Engineer: The target is the Peptidase M15A C-terminal domain-containing protein from Prevotella amnii.

Target sequence: MYIKKVSVSGELIPLVKCYANFIGSIYHMVTGHVMVITSIRDGKHMKGSLHYVGKAFDVRSRDMSDSELTTFLHLVKQECDSRLDIVKESNHIHIEYDPH

Starting binder: DKKKEKKVKEAVKLFKKFKKKLVKLAKKYSENKSKKYKKEFVEEDLEDLNEDFKEQYKEILNQ

Backbone model:
């Protein structure tokens, strides 16, 4: 499960919602907190960003300790598949569905 | 139509995979004494996955 910040606009495509709910379950399991999505189609991203087509989302990371963050990233990478690209940025985690 | 059938098959496959994985992870965390993740939280997360699948299925069929 996950929640979205009030400022988030736009929707993830259905397939990516399935990933997001599963990742939110991992987040909940690791931290005891509900995962907060901080961006989907809203905000300013690079031209051609997968955010604009509902294939990427940002996850709040400040609610996690360093050990929780390490565990979360490990489990998401281990339990999801190579279709996801996961990038830890300074204030959030960027997750995108980009199958090759 | 065939496009909808393919999308439904992908959604079903992913849902079944993630449900299995969540059950397995929750058991492992419970056995390793993770006090933050209790049995009732597992049930909530499983219910959310089921509800998400129902909504995803409706969205695909209504395209």
């Amino acid at each position: 499960m996950y929640i979205k910040k009030v400022s988030v606009s736009g929707e993830l495509i259905p397939l990516v919602k399935c990933y997001a709910n599963f990742i939110g379950s991992i987040y909940h399991m690791v931290t005891g907190h509900v995962m907060v999505i901080t961006s989907i189609r809203d905000g300013k991203h690079m031209k051609g960003s997968l955010h604009y087509v509902g294939k990427a989302f940002d996850v709040r990371s400040r609610d996690m300790s360093d050990s929780e963050l390490t565990t979360f990233l490990h489990l998401v990478k281990q339990e999801c598949d190579s279709r996801l690209d996961i990038v830890k940025e300074s204030n959030h985690i960027h997750i995108e569905y980009d199958p090759h | 139509d065939k496009k909808k059938e393919k999308k439904v098959k992908e959604a079903v496959k992913l849902f079944k995979k993630f449900k299995k994985k969540l059950v397995k992870l929750a058991k492992k965390y419970s056995e390793n004494k993770s006090k933050k993740y209790k049995k009732e939280f597992v049930e909530e997360d499983l219910e959310d996955l089921n509800e998400d699948f129902k909504e995803q299925y409706k969205e695909i069929l209504n395209q």

Analyst: All structures here are computed, and each substitution's effect is inferred from them rather than measured.

Engineer: The first step changes binder tyrosine 29 to alanine. The tyrosine rests against target Met29, Val30 and Leu75. Is that favourable for binding?

Analyst: No, it is predicted to be unfavourable, and the binder has no reliable placement. A methyl group probably cannot cover that hydrophobic patch as the ring does.

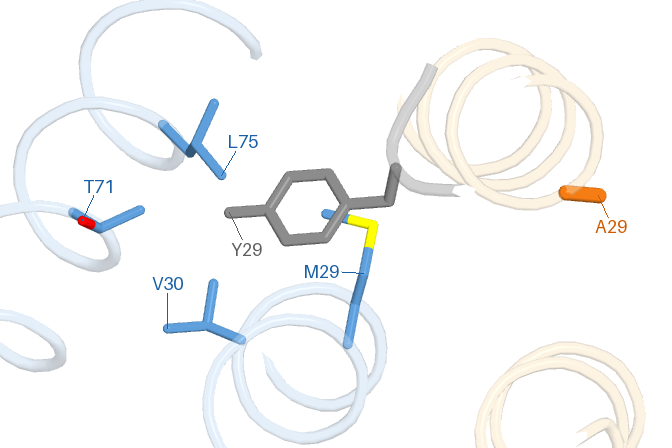
Tyrosine 29 to alanine, overlaid near target Met29, Val30, Thr71 and Leu75, with the old side chain gray, the new one orange and target residues blue. In every panel, a dashed line is a polar contact in that particular model; the text counts only contacts that most of the models share.

Engineer: Take tyrosine 29 to leucine, tyrosine 37 to tryptophan and aspartate 45 to tyrosine together. Tyr37 touches target His28 and Met29; Asp45 touches target Ser25 and hydrogen-bonds to His28. Binding up, down or flat?

Analyst: Sharply down, in the prediction, again without a dependable pose. Reshaping neighbouring contacts together may spoil the fit, but no single substitution can be blamed.

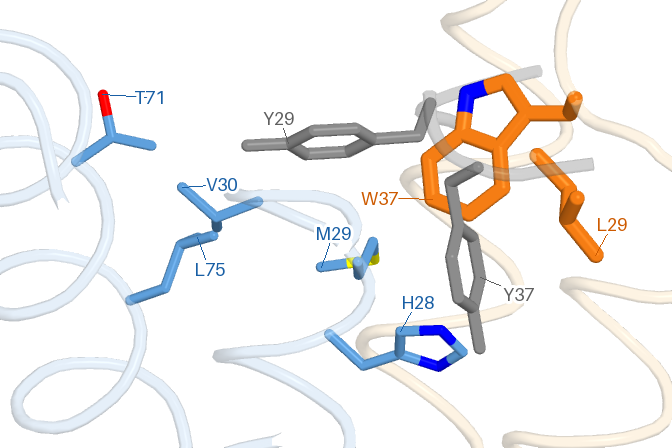
Tyrosine 29 to leucine and tyrosine 37 to tryptophan, overlaid near target His28, Met29, Val30, Thr71 and Leu75.

Engineer: With leucine 22 to isoleucine, valine 42 to isoleucine and glutamate 59 to valine, is the complex more or less stable? Leu22 meets target Ser25, Val42 has no lasting contact, and Glu59 touches target Pro14 and pairs with Lys17.

Analyst: Less stable, as modelled. The binder shifts, placing Ile22 against target Cys18 and Tyr19, while Ile42 and Val59 make no consistent contact. Losing the salt bridge may contribute.

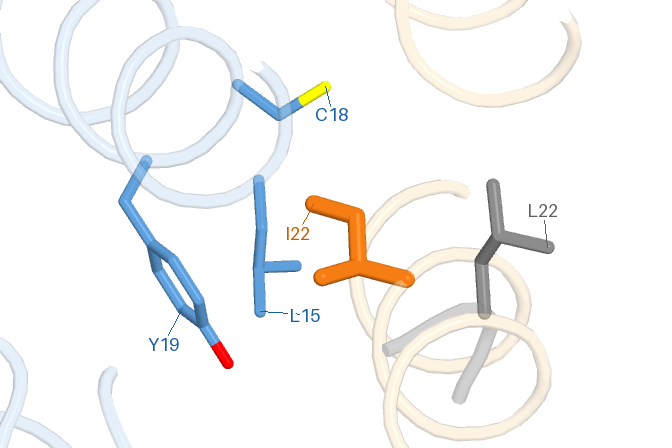
Leucine 22 to isoleucine, overlaid near target Leu15, Cys18 and Tyr19.

Engineer: Leu25 lies against target Met29 and Glu79. Does leucine 25 to tyrosine favour binding?

Analyst: No, the prediction worsens. The pose changes and the tyrosine finds no stable partner, suggesting that the ring is too bulky here.

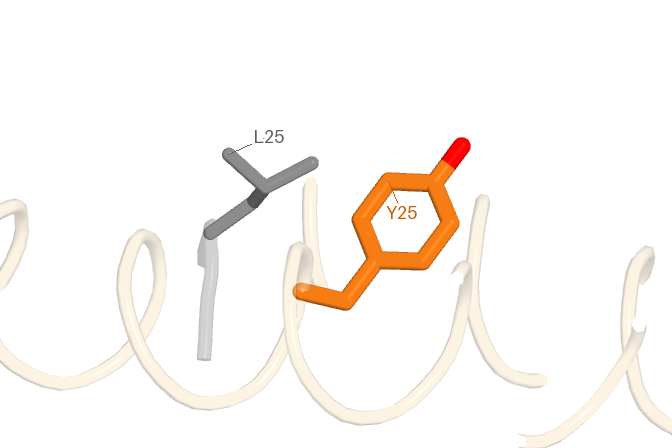
Leucine 25 to tyrosine, overlaid, with no target residue near enough to draw.

Engineer: Phe18 nestles against target Cys18, Tyr19 and Phe22. Which way does binding go after phenylalanine 18 to tyrosine?

Analyst: Down, by prediction. In an altered pose, the tyrosine still touches target Phe22 and hydrogen-bonds to the backbone of Cys18, but leaves Tyr19. This greasy site probably accommodates a hydroxyl poorly.

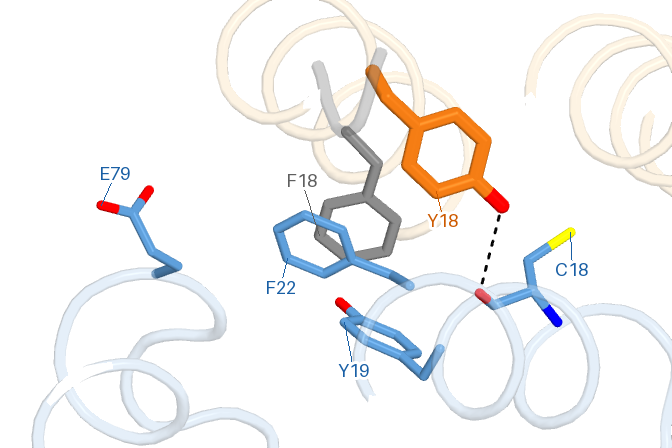
Phenylalanine 18 to tyrosine, with target Cys18, Tyr19, Phe22 and Glu79.

Engineer: What does tyrosine 37 to phenylalanine do to stability, given the tyrosine's contact with target His28 and Met29?

Analyst: The modelled complex is less stable. The binder repositions and Phe37 loses its hold on the target. The hydroxyl seems to matter, though the contacts don't show why.

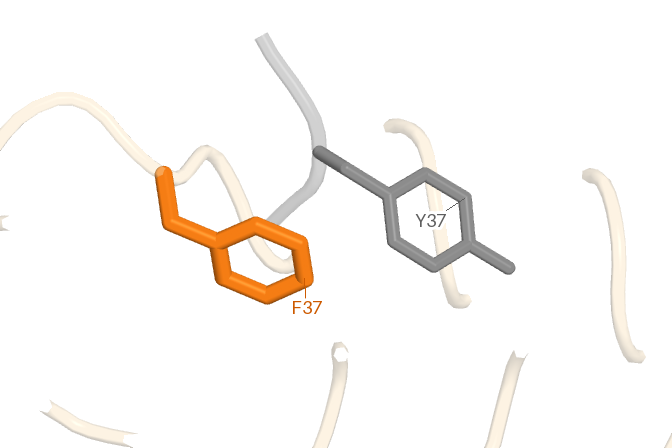
Tyrosine 37 to phenylalanine, overlaid, with no target residue within drawing range.

Engineer: Is tyrosine 37 to glutamine, at that same contact, favourable?

Analyst: No, it is computed to be unfavourable. Again the pose moves and the side chain disengages. Apparently neither a plain ring nor a polar chain replaces tyrosine in this design.

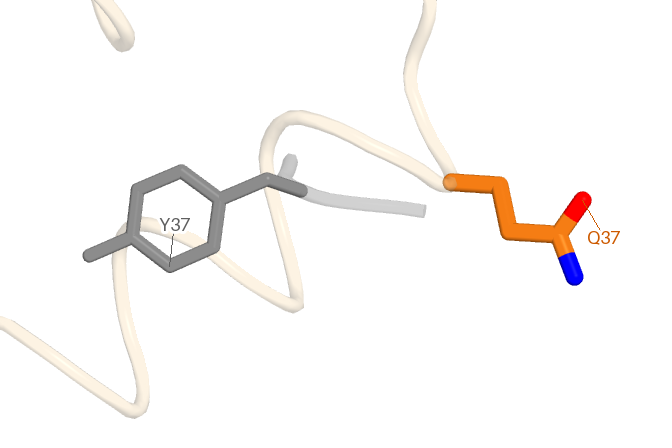
Tyrosine 37 to glutamine, overlaid, with no target residue close by.

Engineer: Now combine tyrosine 29 to phenylalanine, tyrosine 37 to phenylalanine and aspartate 45 to glutamine, all from the region around target His28 and Met29. Up, down or flat?

Analyst: Predicted binding is down. The binder settles elsewhere, with Phe29 on target Ile13 and Leu15 and the other two unengaged. Phe37 is unfavourable alone, so this says little about its companions.

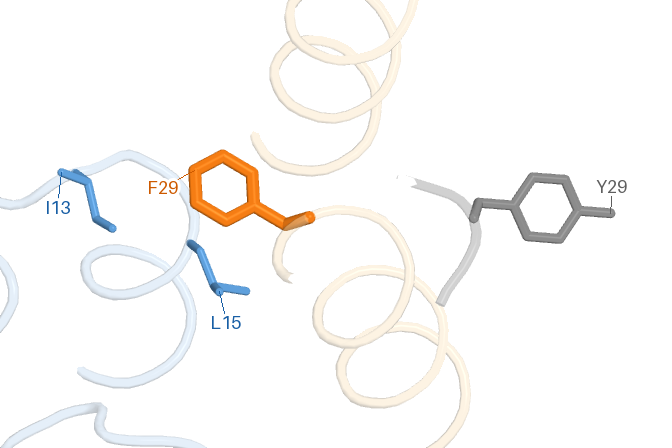
Tyrosine 29 to phenylalanine, overlaid near target Ile13 and Leu15.

Engineer: Leu14 touches target Leu15, Cys18 and Tyr19. Would leucine 14 to glutamate make the complex more or less stable?

Analyst: Less stable is the expectation, and no trustworthy pose emerges. Burying a charge among those largely nonpolar side chains is probably costly.

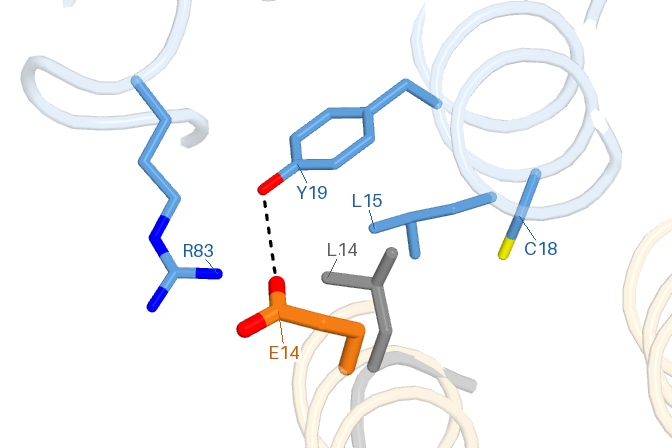
Leucine 14 to glutamate, with target Leu15, Cys18, Tyr19 and Arg83.

Engineer: Lys21 leans on target Phe22 and forms a salt bridge with Glu79. Is lysine 21 to alanine favourable?

Analyst: Yes, it is predicted to be favourable, and becomes the running best. Alanine touches the same target residues, while binder Lys24 takes over the bridge. Binder Phe18 reaches target Cys80 and binder Glu10 pairs with target Arg83, though binder Asp52 loses its hydrogen bond to target Asn21. A small, helix-friendly residue may let the surfaces sit closer.

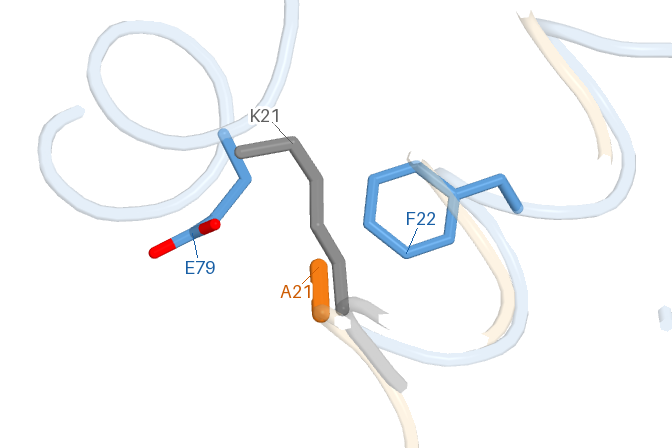
Lysine 21 to alanine, with target Phe22 and Glu79.

Engineer: On that design, Asp45 touches target Ser25 and His28, hydrogen-bonding to the latter. Where does binding go after aspartate 45 to histidine?

Analyst: Up, as computed, so this is the running best. Histidine hydrogen-bonds to both and also reaches target Met1 and Met29. Its ring probably supplies packing surface while keeping polar partners satisfied. Elsewhere, binder Leu22 and Leu25 gain contacts with target Phe22 and Ile26, while salt bridges to target Asp81 and Arg83 disappear.

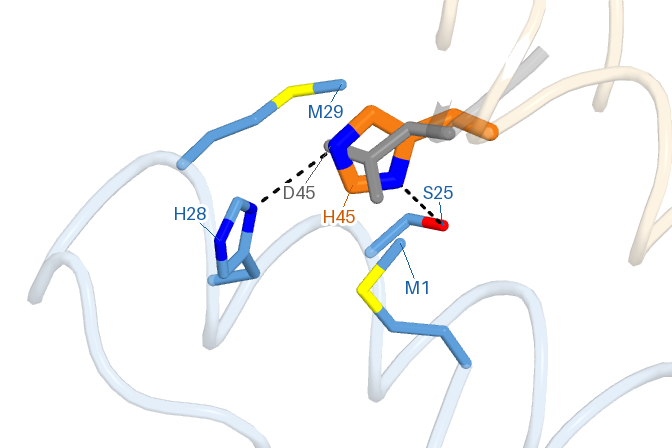
Aspartate 45 to histidine, with target Met1, Ser25, His28 and Met29.

Engineer: Ala26 only grazes target Met29. More or less stable with alanine 26 to isoleucine?

Analyst: Much less stable in the prediction, with no convincing placement. There may be no room for a branched side chain.

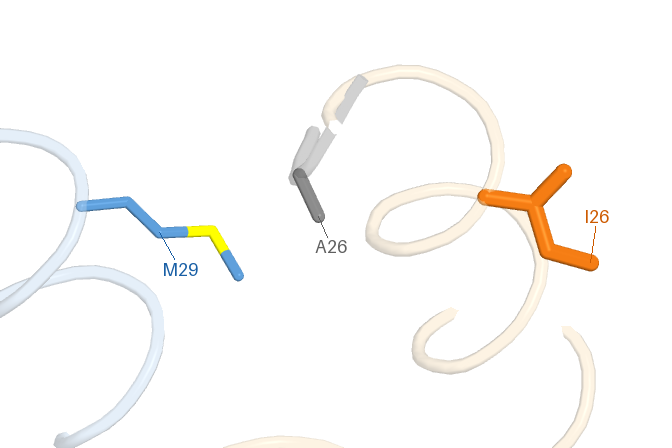
Alanine 26 to isoleucine, overlaid near target Met29.

Engineer: At that same light contact, is alanine 26 to glutamate favourable?

Analyst: No, it is predicted to be strongly unfavourable. The binder relocates, and the glutamate touches target Leu15, hydrogen-bonds to Tyr19 and Tyr97, and pairs with Arg83. Those bonds belong to a poorer arrangement. Both replacements suggest that position 26 needs to stay small.

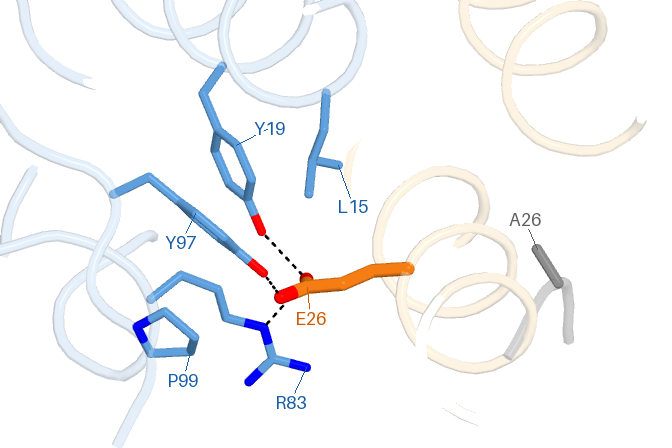
Alanine 26 to glutamate, overlaid near target Leu15, Tyr19, Arg83, Tyr97 and Pro99.

Engineer: Consider aspartate 48 to asparagine, phenylalanine 53 to leucine and glutamate 59 to lysine. Asp48 brushes target Met1 and Asn21, Phe53 touches Cys18, and Glu59 touches Pro14. Up, down or flat?

Analyst: Far down, as modelled. Asn48 just skims target Met1, Leu53 loses Cys18, and Lys59 sits near the target's positive Lys17. Repulsion and lost packing are both plausible causes, and contacts gained elsewhere don't compensate.

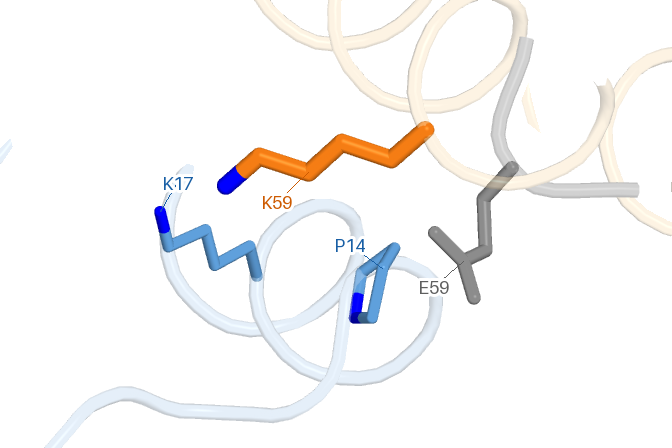
Glutamate 59 to lysine, with target Pro14 and Lys17.

Engineer: How stable is the complex with aspartate 52 to serine, lysine 54 to aspartate and glutamine 56 to leucine? Asp52 currently touches target Cys18 and hydrogen-bonds to Asn21. Lys54 has no regular partner. Gln56 touches target Pro14 and Leu15, hydrogen-bonding to Leu15's backbone.

Analyst: More stable, by prediction, and all three enter the running best. Ser52 keeps target Cys18, Asp54 stays unengaged, and Leu56 covers target Pro14, Leu15 and Cys18. Hydrophobic packing may outweigh the lost hydrogen bonds, though the credit is shared.

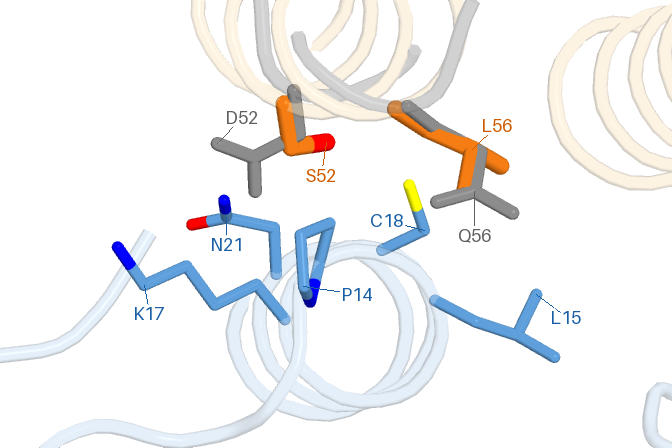
Glutamine 56 to leucine and aspartate 52 to serine, with target Pro14, Leu15, Lys17, Cys18 and Asn21.

Engineer: Are glutamate 44 to valine, leucine 49 to isoleucine and phenylalanine 53 to tyrosine favourable together? The old residues touch target Met1, Phe22 and Cys18, respectively.

Analyst: No, they are predicted to be unfavourable. Each of those contacts becomes marginal, although binder Lys17 regains its bridge to target Asp81. Looser packing is the likely cause, and valine and isoleucine also suit helices less well.

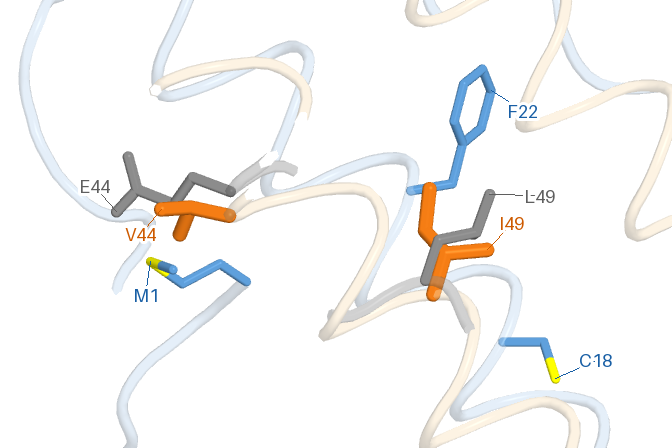
Leucine 49 to isoleucine and glutamate 44 to valine, with target Met1, Cys18 and Phe22.

Engineer: Glu47 has no persistent target contact. Up, down or flat after glutamate 47 to lysine?

Analyst: Essentially flat in the prediction, so the running best stands. The lysine has no partner either, which probably explains why reversing the charge matters little.

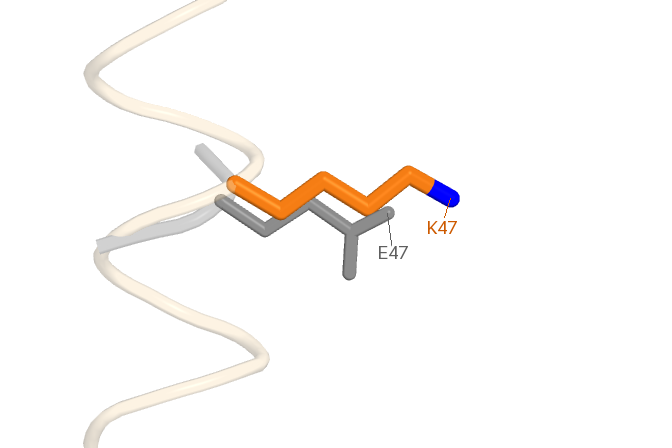
Glutamate 47 to lysine, with no target residue near enough to draw.

Engineer: Would leucine 22 to isoleucine, serine 30 to phenylalanine and glutamate 44 to leucine raise or lower stability? Leu22 touches target Phe22 and Ser25, Ser30 has no firm contact, and Glu44 touches target Met1.

Analyst: They raise the modelled stability, giving a new running best. Ile22 keeps the same partners, Phe30 adds contact with target Met29, and Leu44 lies on target Met1. Nonpolar cover for the methionines plausibly helps, but no substitution is isolated. Ile22 also appears in an earlier unfavourable combination, so a group's result cannot be assigned to each member.

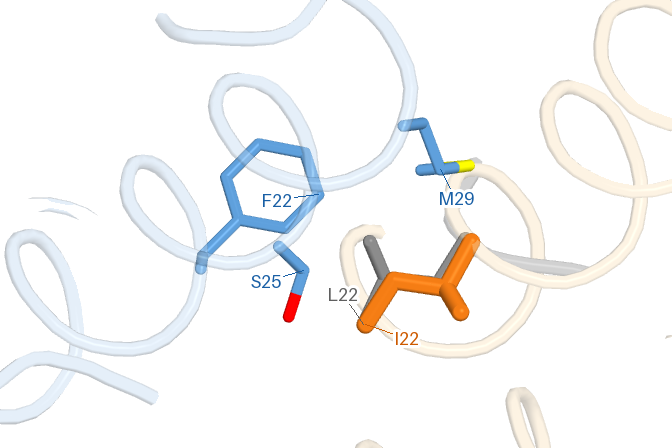
Leucine 22 to isoleucine, with target Phe22, Ser25 and Met29.

Engineer: Lys6 makes no sustained contact with the target. Is lysine 6 to arginine favourable?

Analyst: It is predicted to be neutral, and is not kept. Arginine preserves the charge and likewise stays clear of the target.

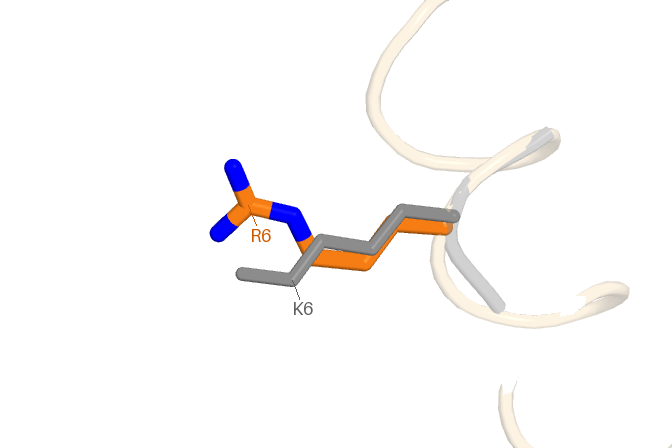
Lysine 6 to arginine, with no target residue within drawing range.

Engineer: Which design is best overall?

Analyst: The one carrying Ala21, Ile22, Phe30, Leu44, His45, Ser52, Asp54 and Leu56. Its predicted binding is far better than the starting design's, with a confidently modelled interface.

Its sequence: DKKKEKKVKEAVKLFKKFKKAIVKLAKKYFENKSKKYKKEFVELHLEDLNESFDELYKEILNQ

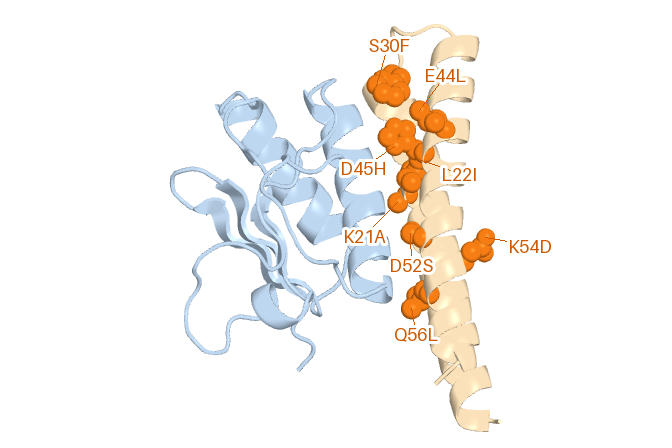
The whole final complex, with the target pale blue, the binder pale orange and side chains that differ from the start as orange spheres.

Engineer: What does this target want from a binder?

Analyst: The predictions favour two helices presenting a mostly hydrophobic face. On the first, Leu14, Phe18, Ile22 and Leu25 cover target Tyr19, Phe22, Ile26 and Met29. Tyr29 lies on target Thr71 and Leu75, and Phe30 on Met29. Positions 21 and 26 do best small, with Lys24 supplying the bridge to target Glu79.

On the second helix, they favour histidine at 45, hydrogen-bonding to target Ser25 and His28. Leu44, Leu49, Phe53 and Leu56 provide nonpolar cover for target Met1, Phe22, Cys18 and Pro14, though support for these comes from combined substitutions. Binder Glu55 pairs with target Lys17.

The predictions argue against charge at 14, tyrosine at 18 or 25, alanine at 29, larger residues at 26 and, tentatively, positive charge near target Lys17. Replacing Tyr37 is unfavourable in the starting design, although it is not among the final contacts. The substitutions at 6 and 47, away from the interface, make little predicted difference.